A tryptophan set in a loop, just ahead of a patch of aspartates, was the landmark of this site on a polymerase nucleotidyl transferase domain-containing protein from Planctomycetota.

The target sequence was: MLAERTRGLLRESLSRHVPGTAVWVYGSLVKPGRFHEWSDVDVALESLPAGMTLEYLQSLLSADVGREADVCLIDRTRLKPVIEGSGERWIA

The starting minibinder, 91 residues long, was: SEALRRRLVRRALLTLLDALDEMEELEAHRPLSEDKEAFDREAKEKLRRRVMRRIKEVPSQRERFEYIFSLIVDLRFDEARREIDEALAEL

Modelled complex:
């Protein structure tokens, strides 16, 4: 399935680029039946490793997953309640 | 080509549908007190950037699809869904 393959690519990419980081995956990728060929992937990190920027990580994830990625820090977004309410917490 | 144009129109409409679904979820989690305006602004800016990226690929549909997005951010979800369904049916 498209969503399951995309989740696998995202998990592998996160483990490669930000190993050990707690991340929240949210949006359509984690909602049954909502993920489409053109859907973005949405990720909110609990922390950002030294030497990494959100912009650079976003480009790395996008390349590895094959679609646009939206990356933020969960403690810096006002969307935190939505992310924690409906997202999935992963350990990269 | 016409096939490419139809694919880009479908992509924009599906992106609008994703924005509709996400805005419904954001409304369900909307803060009841402080920072409501900041929450709304951040949510709408995120969705606008995503949607506008796709609408720019189909300039002949710009006014229509921007109107649909305005329905979404105004929380007129039934109207927005109807417009999206109609546009998809035309493909």

All structures and outcomes here were computed, and none was checked by experiment. Each mutant was built on the parent, meaning the best design up to that point, and compared with it.

In the starting model, binder helix 1 ran along the target loop bearing Arg34, His36 and Trp38. Helix 2 presented positive side chains to the target's Asp40, Asp42 and Asp70, and also lay against its Arg78, Leu79 and Val82.

The first mutation, Asp21→Gly, removed a helix 1 side chain that formed a salt bridge with target Arg34. This variant was predicted to bind on par with the parent. Glycine only grazed the arginine, but the backbone of binder Leu14 gained a hydrogen bond to target His36, which may have offset the loss.

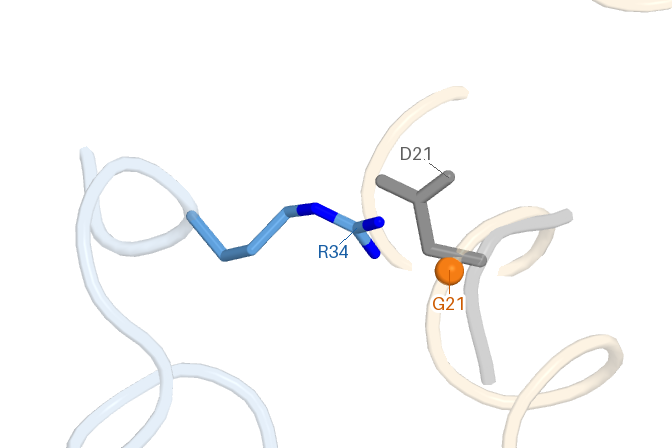
Asp21→Gly beside target Arg34, with the old side chain in gray, the new residue in orange and the target in blue. Only one of the repeated predictions is pictured each time, with dashes for its possible hydrogen bonds; the description keeps to bonds found in a majority of the models.

Arg50→Lys changed a helix 2 residue that paired with target Asp40, Asp42 and Asp70. Predicted binding stayed put, and the parent was retained. The lysine still held Asp40 and Asp42, while binder Lys46 picked up Asp70, so the two positions seemed able to share the acidic patch.

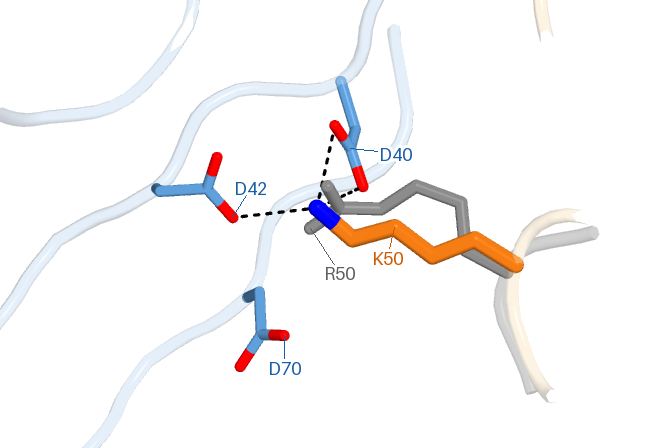
Arg50→Lys with target Asp40, Asp42 and Asp70.

Ala38→Glu placed an acid on helix 2 where alanine had rested against target Arg78. The binder bearing it was modelled to stick about as well as the parent, which stayed in place. Binder Glu34 gained a salt bridge to Arg78, but Glu38 hardly reached it, and binder Phe39 lost its packing. Gain and loss plausibly cancelled.

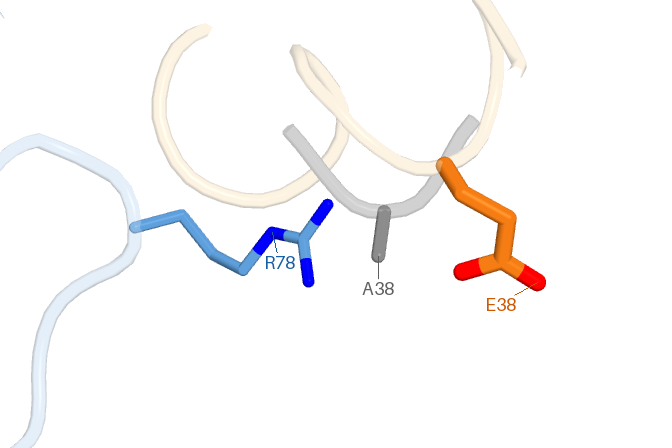
Ala38→Glu with target Arg78.

Lys46→Gln took the charge from a helix 2 residue that formed a salt bridge with target Asp42. The mutant was expected to bind far more weakly than the parent and was dropped. It could not be placed reliably on the target. Glutamine can donate hydrogen bonds but cannot balance clustered carboxylates, so the positive charge probably mattered.

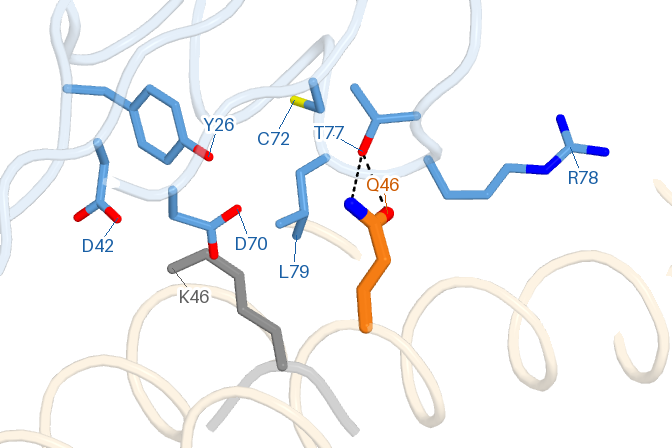
Lys46→Gln amid target residues including Tyr26, Asp42 and Asp70.

Phe39→His and Arg50→Met came together on helix 2. The phenylalanine had lain against target Arg78, Leu79 and Val82, and the arginine had engaged the aspartates. Computed binding went down, and neither mutation was kept. No dependable pose emerged. A more polar ring, a lost charge or both could have been responsible.

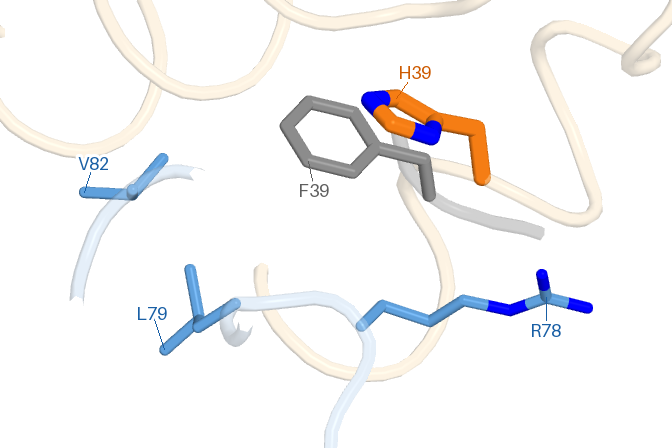
Phe39→His with target Arg78, Leu79 and Val82.

Glu34→Asp shortened a binder loop residue that had no lasting contact with the target. This mutant was predicted to hold on about as well as the parent and was not adopted. The aspartate found no steady partner either, and keeping the charge presumably left little to change.

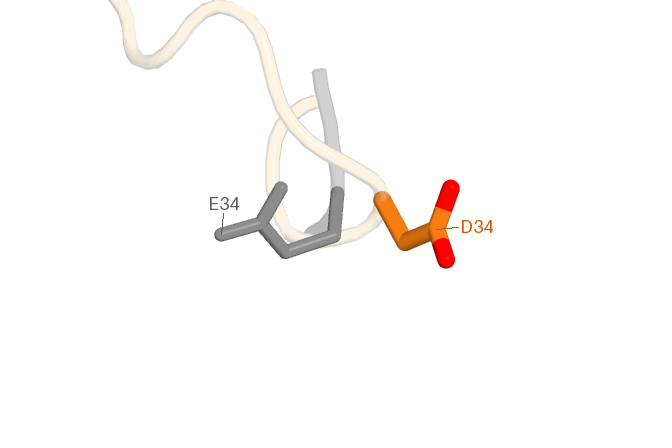
Glu34→Asp, with no target residue near enough to draw.

Leu14→Met, at a helix 1 position touching target Trp38, was paired with Lys46→Thr, which replaced a partner of target Asp42. The variant was expected to show weaker binding than the parent and was set aside. Its placement was uncertain. Losing the lysine's charge would fit the glutamine result, although this pair alone could not assign blame.

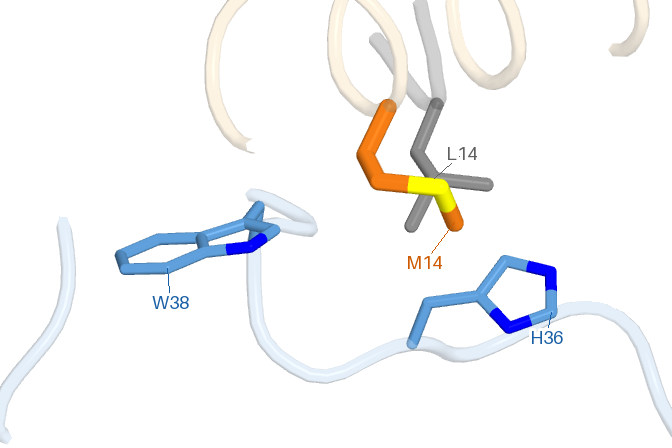
Leu14→Met with target His36 and Trp38.

Val73→Glu added a charge on helix 3, at a position without a steady target contact. Modelled binding was about level, so the parent stood. The glutamate also stayed off the interface, the likely reason it mattered little, though binder Lys46 now leaned on target Tyr26.

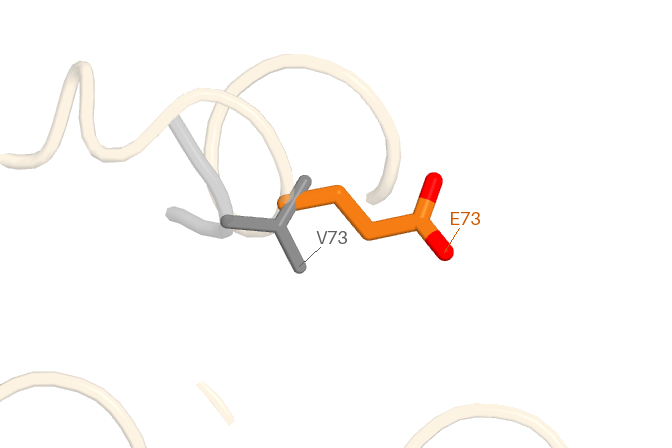
Val73→Glu, with no target residue close enough to show.

Asp21→Tyr and Leu26→Val changed helix 1 where it had paired with target Arg34 and pressed on target Val82, respectively. The binder bearing both was predicted to stick far better than the parent, and it became the new parent. Tyr21 lay against Arg34, whose salt bridge passed to binder Glu24, while Val26 scarcely reached Val82. The backbone of binder Leu14 gained a hydrogen bond to target His36, and binder Glu25 left target Val82 and Ser86 to rest on Lys31. An aromatic ring suits arginine's flat, charged end, which offered one explanation, but neither mutation was tested alone.

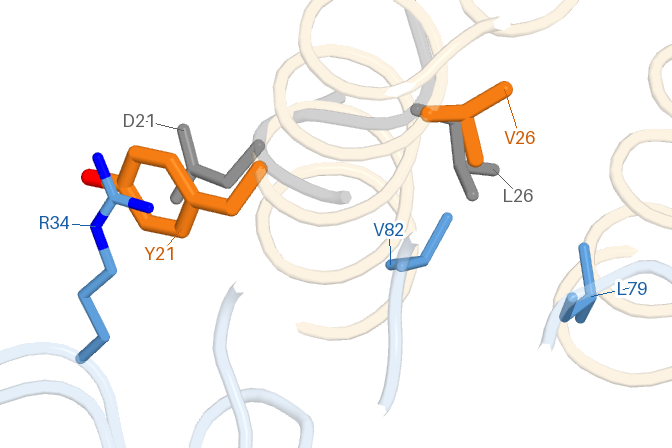
Asp21→Tyr and Leu26→Val with target Arg34, Leu79 and Val82.

Leu14→Met was then made by itself, in a parent whose leucine touched target His36 and hydrogen-bonded to it through the backbone. The variant was expected to bind more strongly and was carried forward. Methionine kept those contacts and also reached target Trp38, as did binder Arg10. Its long, flexible side chain probably fitted the indole ring better. This cast further suspicion on Lys46→Thr in the earlier pair, although the background differed.

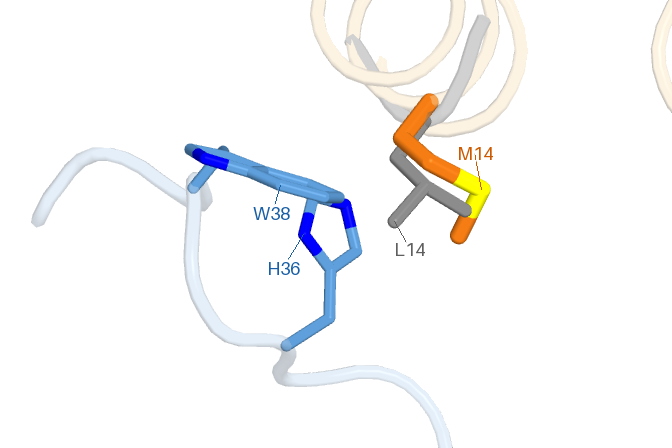
Leu14→Met beside target His36 and Trp38.

Glu24→Phe replaced the helix 1 acid that now paired with target Arg34. Predicted binding held steady, and the mutation was left behind. The ring made no lasting contact, while binder Phe39 settled back against target Arg78. Either the salt bridge was worth little or that packing made up for it.

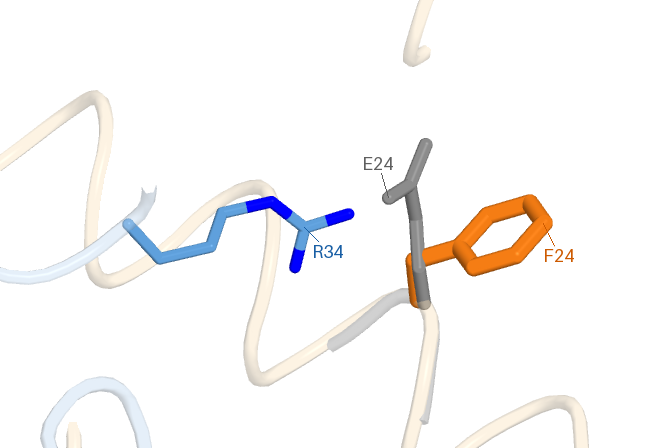
Glu24→Phe with target Arg34.

Ser33→Ala removed a hydroxyl from a binder loop residue with no regular target partner. This mutant was modelled to stick better than the parent and took its place. Alanine only brushed target Pro81, but the neighbouring binder Leu32 now packed against that proline. The benefit may therefore have been indirect, through how the end of helix 1 sat.

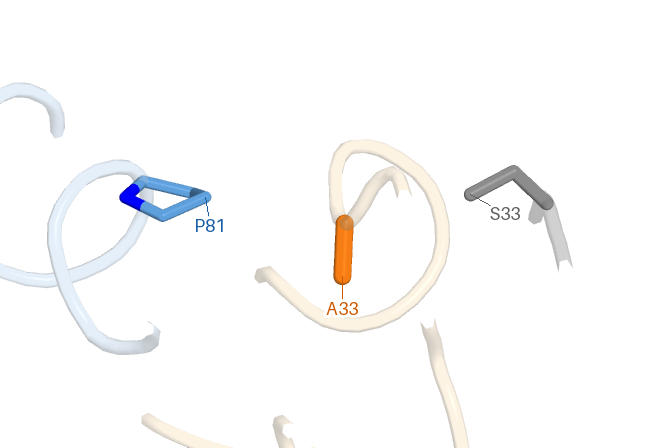
Ser33→Ala near target Pro81, with the old binder laid onto the new pose.

Ala38→Glu was tried again in this background, where alanine still touched target Arg78. The variant was predicted to bind much like the parent and was not kept. Glutamate lay against the arginine without forming a salt bridge, which may be why the opposite charges brought no gain.

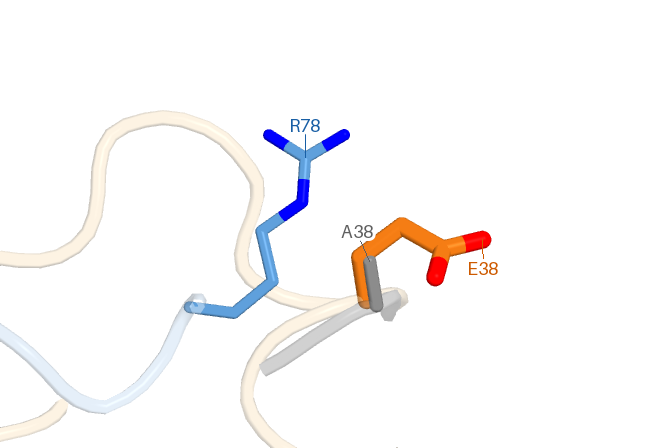
Ala38→Glu beside target Arg78.

Ala38→Val put a branched, nonpolar side chain at the same contact with target Arg78. Computed binding fell, so alanine stayed. Valine still met Arg78, and binder Phe39 and Arg53 gained interactions with target Arg78 and Glu68, but binder Leu32 came off target Pro81. Since the longer glutamate was tolerated, the likelier problem was branching next to the backbone, which helices accommodate poorly.

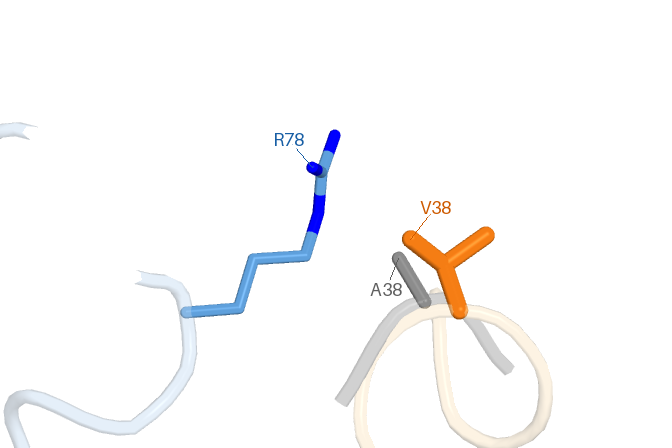
Ala38→Val with target Arg78.

Phe39→Trp enlarged the ring that sat on target Leu79, Pro81 and Val82. The binder bearing it was expected to stick less well than the parent and was discarded. Tryptophan kept those contacts and added target Arg78, and some others formed elsewhere. However, binder His29 left Pro81, and binder Lys46 lost its salt bridge to target Asp42. The extra bulk may have displaced interactions worth more than those it added.

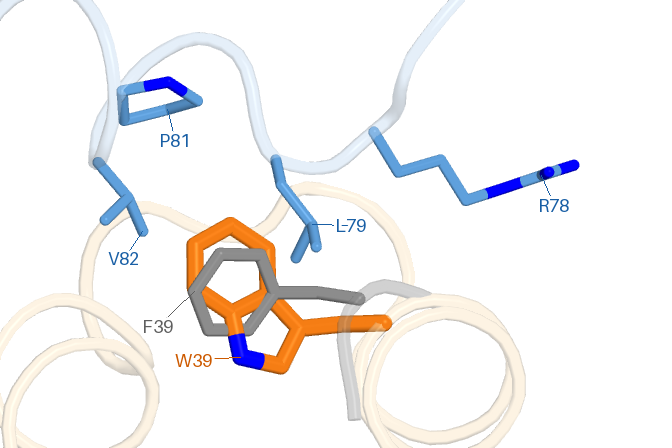
Phe39→Trp with target Arg78, Leu79, Pro81 and Val82.

Ala33→Phe and Asp35→Gln altered binder loop residues that had lightly touched target Pro81 and Arg78, respectively. This variant was predicted to bind more weakly, and the parent remained. Neither new side chain held on to the target. Despite new salt bridges elsewhere, binder Leu32, Ala38 and Phe39 lost their respective packing on target Pro81, Arg78 and Leu79. The altered loop may have unseated this region, through either mutation or both.

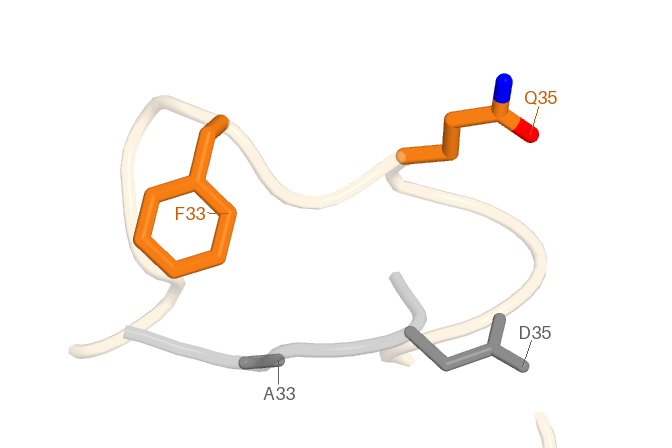
Ala33→Phe and Asp35→Gln, with the old binder laid onto the new pose and no target residue near enough to draw.

The best design overall carried Leu14→Met, Asp21→Tyr, Leu26→Val and Ser33→Ala. It had a confidently modelled interface and was predicted to bind far better than the start.

Its sequence was: SEALRRRLVRRALMTLLDALYEMEEVEAHRPLAEDKEAFDREAKEKLRRRVMRRIKEVPSQRERFEYIFSLIVDLRFDEARREIDEALAEL

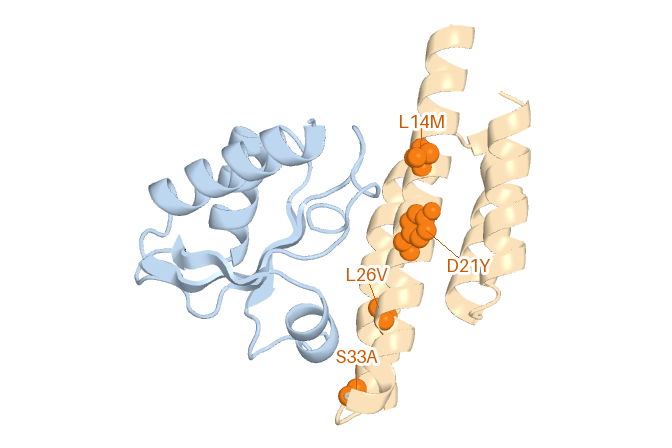
The whole final complex, with the target in pale blue, the binder in pale orange and side chains that differ from the start as orange spheres.

Against this target, the predictions favored positive charge on helix 2 facing the aspartates, supplied by binder Lys46, Arg50 and Arg53, with lysine also acceptable at 50. On helix 1 they favored methionine at 14 against target His36 and Trp38, and tyrosine at 21 against target Arg34, the latter tested only alongside valine at 26. The target's nonpolar patch of Leu79, Pro81 and Val82 was best covered by binder Phe39, with His29 and Leu32 beside it and a small alanine at 33. Binder Asp18 hydrogen-bonded to target His36 and Ser39, and binder Glu42 to target Thr77 and Arg78, though neither was varied.

The changes to avoid, by the same predictions, were a neutral residue at binder position 46, tryptophan at 39 and valine at 38, along with the pairs Phe39→His with Arg50→Met and Ala33→Phe with Asp35→Gln. Added contacts did not by themselves improve predicted binding, especially when they came at the cost of the Lys46 salt bridge or the packing on target Pro81.